Binder mutations against a Marinobacterium ATPase

The target is an ATPase from Marinobacterium, possibly a single domain of it: MQIDTFRDIIHWTKAYHQQLSDSLKKSSDANRDEKARLLLDYLSEHEAKLARAVDAFEKSDNLKALNTWVMEYLDKKPIKSFAQIDAPFADLSAEEIIQRVEEEHRDIVELYKFLAGRAVATPAVDLLEELAALERHEAMRLSNASNMLGDI

The starting minibinder: EEFKKIKKAFERFVEEEEKLYKEEKKEFSGPSNPDVGVVFLTFADNAGFEWIIFWAKLAEVSAKRKKEKN

Predicted complex (target, then binder):
Amino acid sequence: MQIDTFRDIIHWTKAYHQQLSDSLKKSSDANRDEKARLLLDYLSEHEAKLARAVDAFEKSDNLKALNTWVMEYLDKKPIKSFAQIDAPFADLSAEEIIQRVEEEHRDIVELYKFLAGRAVATPAVDLLEELAALERHEAMRLSNASNMLGDI
Amino acid sequence: EEFKKIKKAFERFVEEEEKLYKEEKKEFSGPSNPDVGVVFLTFADNAGFEWIIFWAKLAEVSAKRKKEKN
């Protein structure tokens, strides 16, 4: 995927979360641990809902932010490939699944924080910060659950 | 005793989720993009509620399994 503008980042984010949702669901069909399957089903639906929520940025009619060029900020910073989402969770415990999904969200947080730091004088900066905050809160929610899993 | 541990863990989890929601509300109620903020707050409110319900279910399943192992 070629990433030139903030709109392209939104499309990438939406596609990434949808692919994560699909991978979680496929893994749920194959995972033998009851707690892991319940978690995978929940997370799959949740990631799909998140993809739809991210789509709302494009419908906000903030054309100045959407058309903001970000390509020059992504010089040698790699963007994950959607075609290579092969994070099979079929053999993972519930604890491992939470940790792995938390890492995916934190990776996105770092991308958005990097872009926001570069784009501070542009119309996109506030939306990049809001996207980063959304993803950070998702990672924090997963981190809280990891603590609870250790107690149950 | 195992039930008490699970109940206490769940109560602590609920407290942390409430703290997280308060932080989300502060971050998304700003004037930068009120329409986007509303979407994210609605998403966050529903997700938090669903997450708590899911974990209550999982804790119940875990408690029943531990009783069956004695």

All structures and outcomes here come from computation, and none has been measured in the laboratory.

Q: The starting design is the first reference. Its Phe28, in helix 1, rests on the target's Ala133 and Leu134. What does Phe28→Tyr do?

A: Predicted binding is weaker, and the mutation is dropped. The variant cannot be placed reliably on the target. The added hydroxyl may sit awkwardly against this nonpolar patch, but that is only a guess.

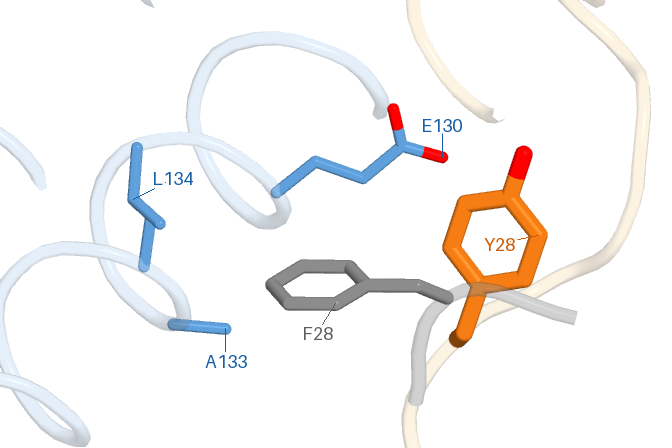
Phe28→Tyr near target Glu130, Ala133 and Leu134, with the old side chain gray, the new one orange and target residues blue. Only one of the repeated predictions is pictured each time, with dashes for its possible hydrogen bonds; the text counts only contacts that most of the models share.

Q: Binder Glu17, in helix 1, forms a salt bridge with the target's Arg141. What follows from Glu17→Ile?

A: Predicted affinity decreases sharply, so Glu17 stays. Again, no trustworthy model of the complex emerges. Isoleucine cannot pair with arginine's positive charge, which suggests that the salt bridge helps hold the binder in place.

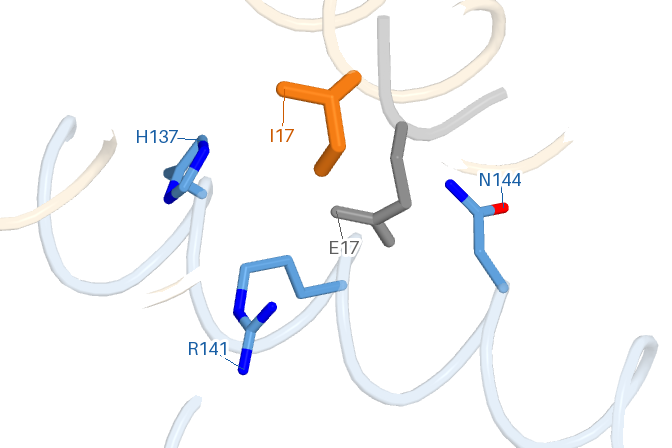
Glu17→Ile with target His137, Arg141 and Asn144.

Q: In the binder's helix 2, Leu58 lies against the target's Lys35 and Ile152. How does Leu58→Asn fare?

A: It underperforms by a wide margin in silico and is discarded. Its position on the target is uncertain. Isoleucine and the hydrocarbon stem of lysine offer a greasy surface, which a small polar amide probably covers poorly.

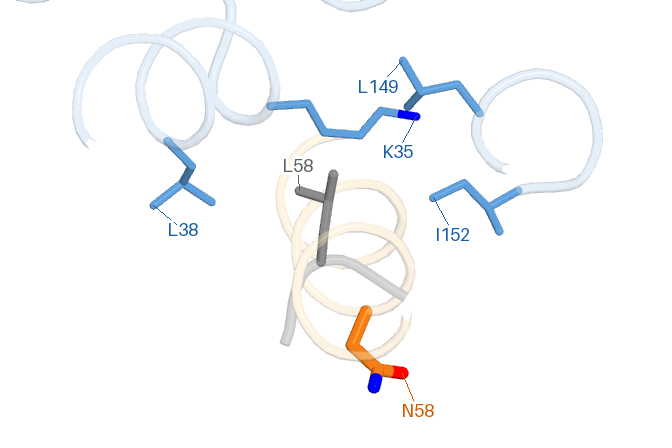
Leu58→Asn with target Lys35, Leu38, Leu149 and Ile152.

Q: Binder Glu24, in helix 1, touches the target's His137, pairs with its Arg141 and lies near its Glu138. What is the effect of Glu24→Ala?

A: Predicted binding is stronger, and this variant becomes the reference. Ala24 keeps only the His137 contact, while binder Glu27 shifts from His137 toward target Ala133. Relief of the repulsion between two neighbouring glutamates plausibly outweighs the lost salt bridge.

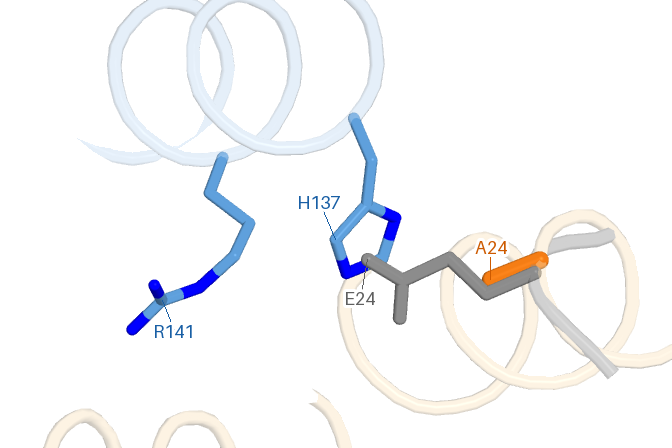
Glu24→Ala with target His137 and Arg141.

Q: Binder Trp51, in helix 2, contacts the target's Leu39, Tyr42, Leu43, Arg141, Leu142 and Ala145. What happens with Trp51→Ala?

A: Predicted affinity increases greatly, making this the new reference, with Ala24 carried along. Ala51 only grazes target Tyr42, but binder Leu20, Glu27 and Phe28 all gain contact with target His137. The bulky indole may have kept the helices from settling onto the target. A side chain can touch a great deal and still fit badly.

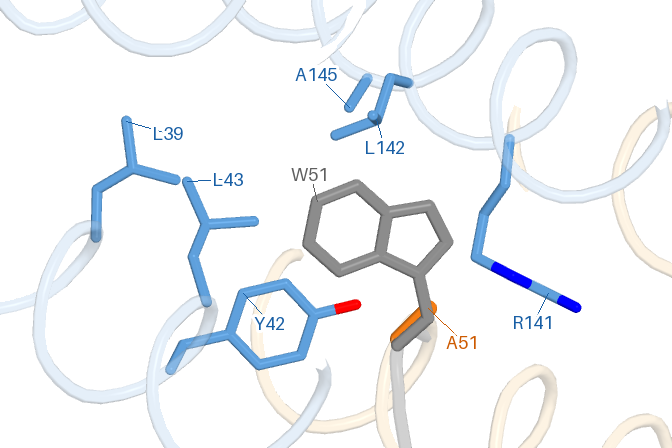
Trp51→Ala with target Leu39, Tyr42, Leu43, Arg141, Leu142 and Ala145.

Q: Binder Phe43, in helix 2, sits among the target's His46, Lys49, Leu50, Ala53, Leu134 and Glu138. How does Phe43→Tyr compare?

A: The mutation is predicted to diminish binding and is not kept. Tyr43 preserves the packing and adds hydrogen bonds to His46 and Glu138, so the contacts alone do not explain the loss. Perhaps those bonds fail to repay the cost of stripping water from the hydroxyl and its partners.

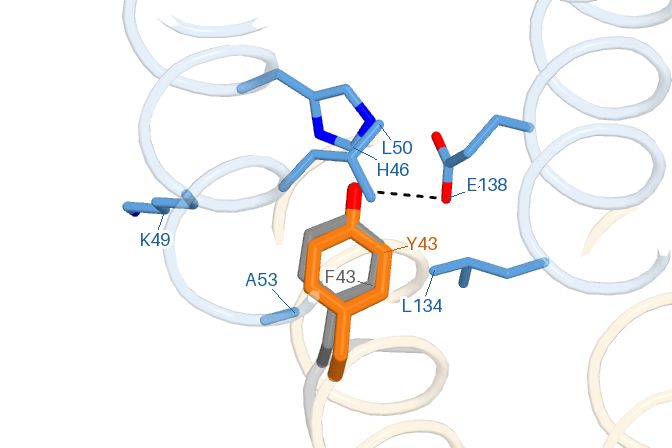
Phe43→Tyr with target His46, Lys49, Leu50, Ala53, Leu134 and Glu138.

Q: Binder Phe10, in helix 1, leans on the target's Met148. What does Phe10→Ile bring?

A: Predicted binding is about the same, and the reference stands. Ile10 also reaches Met148, and binder Ala9 joins it there, although binder Ile6 loses target Ile152. A nonpolar side chain seems sufficient here, with or without a ring.

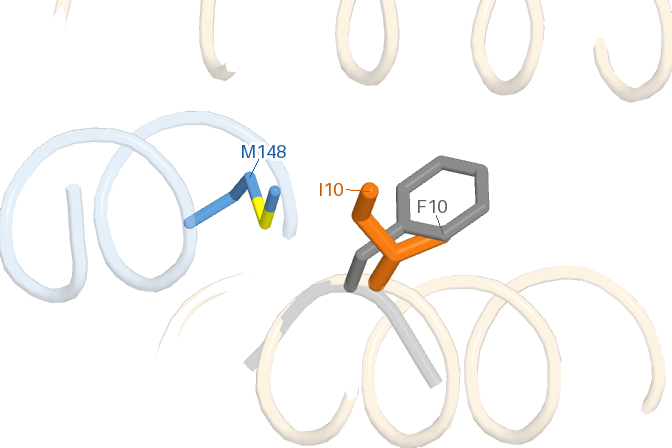
Phe10→Ile with target Met148.

Q: Binder Ser62, in helix 2, touches the target's Ile152 and hydrogen-bonds to its backbone. What comes of Ser62→Trp?

A: This variant underperforms in silico, so serine remains. Trp62 reaches target Lys35, Leu149 and Ile152, but the hydrogen bond disappears, and binder Trp55 and Leu58 lose their hold on Ile152. The large ring probably displaces neighbours that already fit well around the end of the target chain.

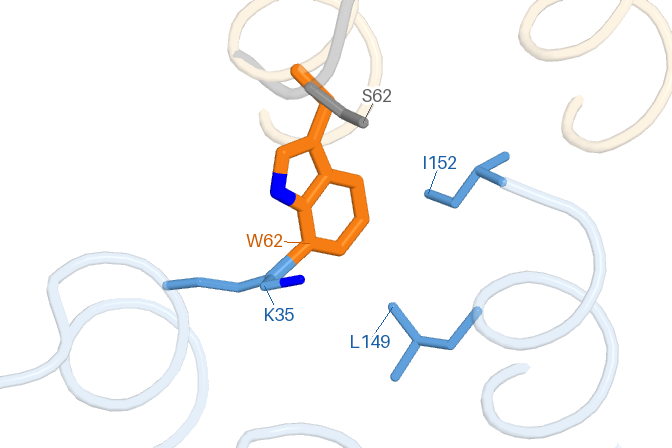
Ser62→Trp with target Lys35, Leu149 and Ile152.

Q: Binder Trp55, in helix 2, spans the target's Leu39, Ile98, Ala145, Met148, Leu149 and Ile152. What is the result of Trp55→Phe?

A: Predicted affinity hardly moves, and Trp55 is retained. The smaller ring gives up Leu39, Ile98 and Ile152 but still covers Ala145, Met148 and Leu149. That remaining hydrophobic patch may be the part that matters most.

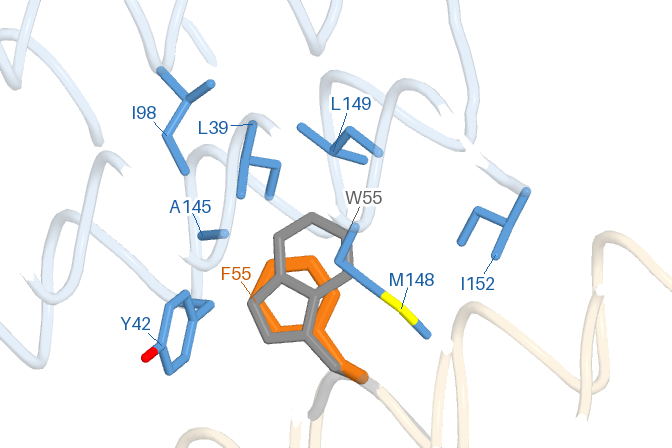
Trp55→Phe with target Leu39, Tyr42, Ile98, Ala145, Met148, Leu149 and Ile152.

Q: Binder Phe13, in helix 1, lies over the target's Asn144 and Met148. How does Phe13→Asn turn out?

A: Predicted binding is much weaker, and the mutation is set aside. Asn13 only brushes Met148, and nearby binder Trp55 loses target Leu39. A short polar side chain apparently cannot replace the broad nonpolar face of the ring.

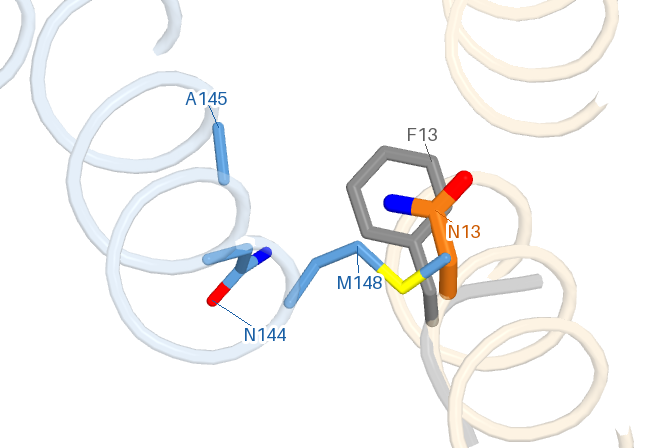
Phe13→Asn with target Asn144, Ala145 and Met148.

Q: At the same binder position, where phenylalanine covers target Asn144 and Met148, what does Phe13→Val do?

A: It too is predicted to diminish binding severely, leaving Phe13 in place. Val13 touches Met148 but not Asn144, while binder Phe10 loses Met148 and binder Trp55 loses target Leu39 and Ile98. Since polar and nonpolar replacements both fall short, the ring's size and reach probably matter, perhaps also in bracing its neighbours.

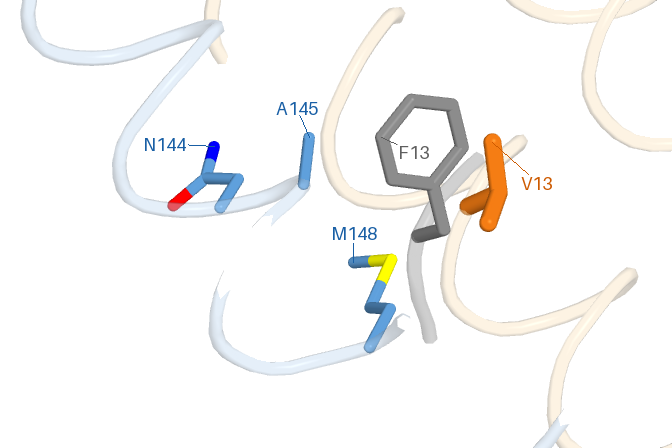
Phe13→Val with target Asn144, Ala145 and Met148.

Q: In the current reference, binder Leu58 meets the target's Lys35, Leu38 and Ile152. What about Leu58→Ile?

A: The two perform about equally in silico, and leucine stays. Ile58 lets go of Lys35 but holds Leu38 and Ile152. Set beside the earlier asparagine, this suggests that hydrophobic character counts for more here than exact branching.

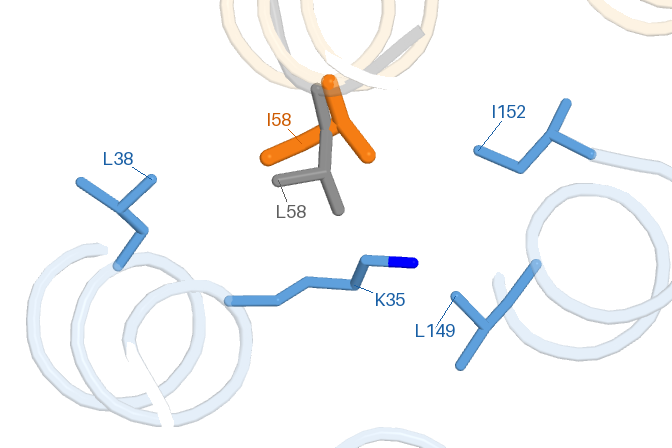
Leu58→Ile with target Lys35, Leu38, Leu149 and Ile152.

Q: Binder Pro31, in the loop between the helices, has no consistent contact with the target. What does Pro31→Phe change?

A: The mutation is predicted to boost binding and joins Ala24 and Ala51 in the reference. Phe31 settles on target Glu130 and Ala133. Next to it, binder Ser32 gains a hydrogen bond to target Asp126, and binder Asn33 bonds to Glu130. The ring likely covers unused surface, and removing proline may also let the loop adjust.

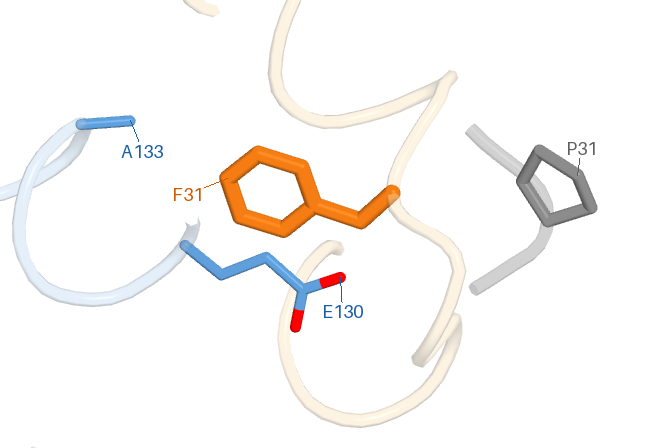
Pro31→Phe with target Glu130 and Ala133.

Q: Binder Glu50, in helix 2, makes a salt bridge with the target's Lys49. Where does Glu50→Asn lead?

A: Predicted binding is essentially unchanged, so the reference holds. The neutral Asn50 loses the bridge and just skims target Tyr42 and Lys49. This charge pair seems to contribute little, possibly because water competes for both partners.

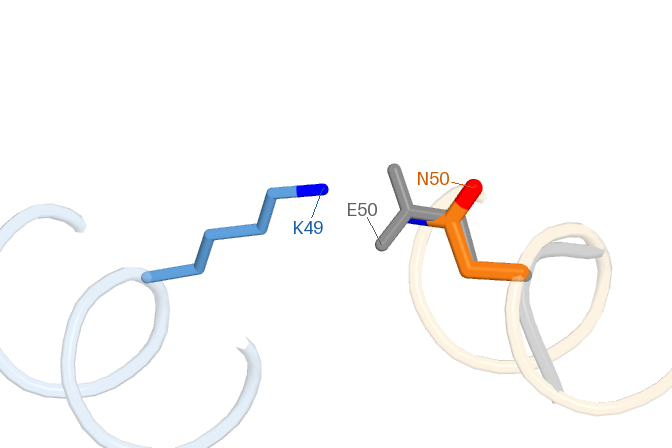
Glu50→Asn with target Lys49.

Q: Binder Val36, early in helix 2, rests against the target's Phe57. What is the outcome of Val36→Ile?

A: There is no clear change in predicted affinity, and the mutation is not adopted. Ile36 touches the same Phe57. Its extra carbon finds no new partner, which may be why it adds nothing.

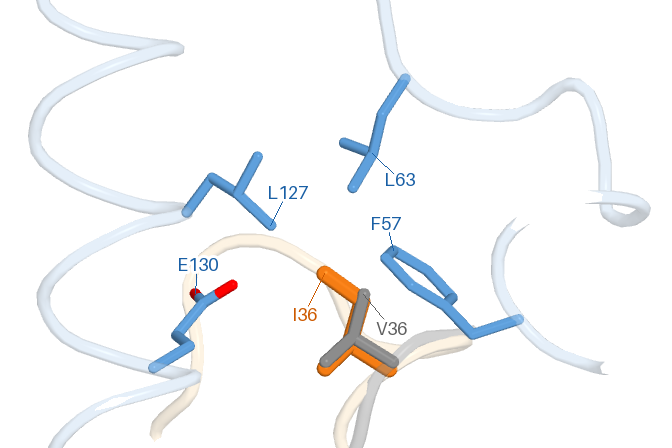
Val36→Ile with target Phe57, Leu63, Leu127 and Glu130.

Q: In the binder's loop, Ser32 touches and hydrogen-bonds to the target's Asp126, while its backbone bonds to target Glu130. How does Ser32→Pro do?

A: It roughly matches the reference in silico, and serine is kept. Pro32 loses both hydrogen bonds but nestles against Asp126 and Glu130, and binder Val36 now reaches Glu130 too. The added packing, or a stiffer loop, may make up for the missing bonds.

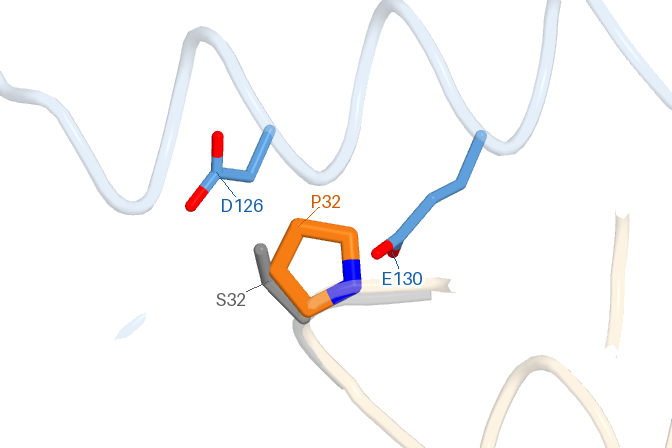
Ser32→Pro with target Asp126 and Glu130.

Q: This step returns to binder Val36 and its contact with target Phe57. What does Val36→Leu do?

A: Predicted binding stays level, and Val36 remains. Leu36 keeps Phe57 and extends to target Ser60, but binder Phe28 loses target Ala133, Leu134 and His137. Gains and losses may cancel, and the position appears to accept any of the three branched nonpolar residues.

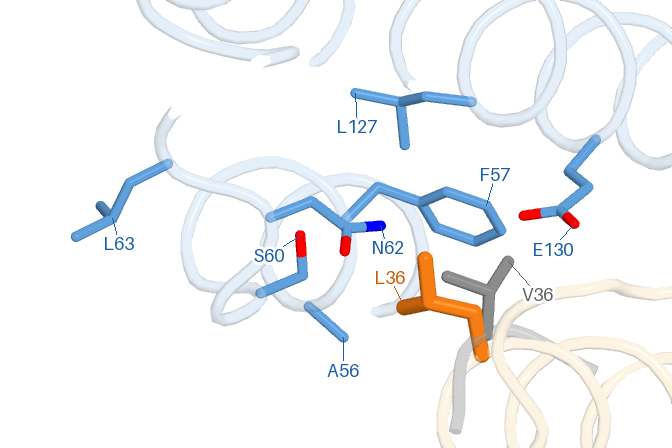
Val36→Leu with target Ala56, Phe57, Ser60, Asn62, Leu63, Leu127 and Glu130.

Q: With Ala24, Phe31 and Ala51 in the binder, its Phe28 contacts the target's Ala133, Leu134 and His137. How does Phe28→Tyr fare in this setting?

A: Predicted affinity is about unchanged, and phenylalanine is retained. Tyr28 makes no lasting contact with the target, and binder Phe31 loses Ala133. The same mutation was unfavorable in the first step, so the improved interface may depend less on this position. A mutation's effect can vary with the design around it.

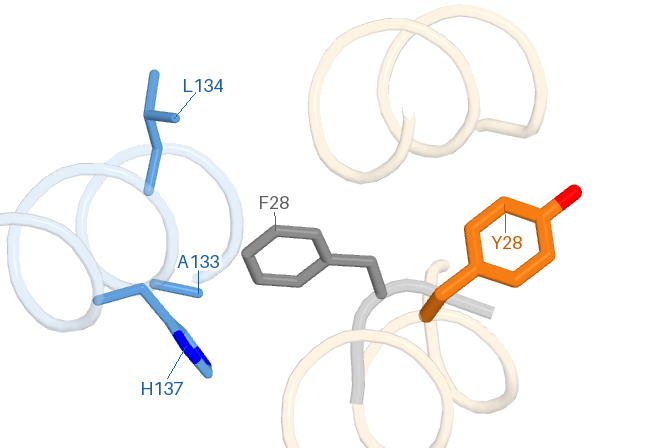
Phe28→Tyr with target Ala133, Leu134 and His137.

Q: Binder Glu50 still pairs with the target's Lys49. What is the effect of Glu50→Asp?

A: It makes no appreciable difference to predicted binding, and the reference is unchanged. The shorter Asp50 preserves the salt bridge. Together with the asparagine result, this implies that neither length nor charge is critical here.

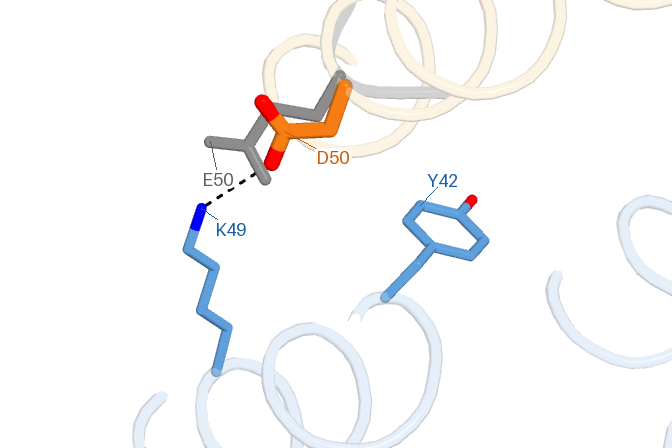
Glu50→Asp with target Tyr42 and Lys49.

The best design overall carries Glu24→Ala/Pro31→Phe/Trp51→Ala. Its modelled interface is confident, and its predicted binding is much stronger than that of the starting design.

Its sequence: EEFKKIKKAFERFVEEEEKLYKEAKKEFSGFSNPDVGVVFLTFADNAGFEAIIFWAKLAEVSAKRKKEKN

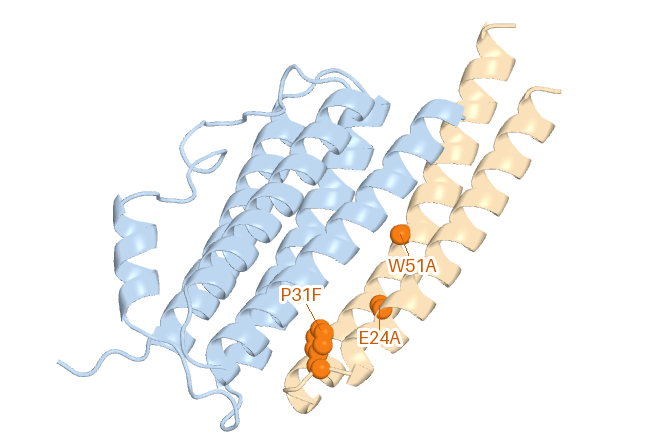
The final complex, with the target pale blue, the binder pale orange and the side chains that differ from the start as orange spheres.

On this target, the predictions favor a binder with a large nonpolar ring at position 13 over the target's Asn144 and Met148, an acidic residue at 17 facing its Arg141, and a hydrophobic residue at 58 against its Leu38 and Ile152. They also favor phenylalanine at binder position 43, between target His46 and Leu134, and in the loop at 31, over target Glu130 and Ala133. Small side chains do better at binder positions 24, 51 and 62, with alanine at the first two and serine at the third.

There is more freedom elsewhere on the binder. Position 10 accepts phenylalanine or isoleucine, 55 accepts tryptophan or phenylalanine, 36 takes branched nonpolar residues, 32 takes serine or proline, and 50 needs no charge. Phenylalanine remains the safer choice at 28.

The predictions argue against shrinking binder Phe13, replacing the charge at 17 with a nonpolar group, making 58 polar or adding a hydroxyl at 43. They also disfavor an acid at 24, close to the target's Glu138, and tryptophan at 51 or 62, however much of the target it touches.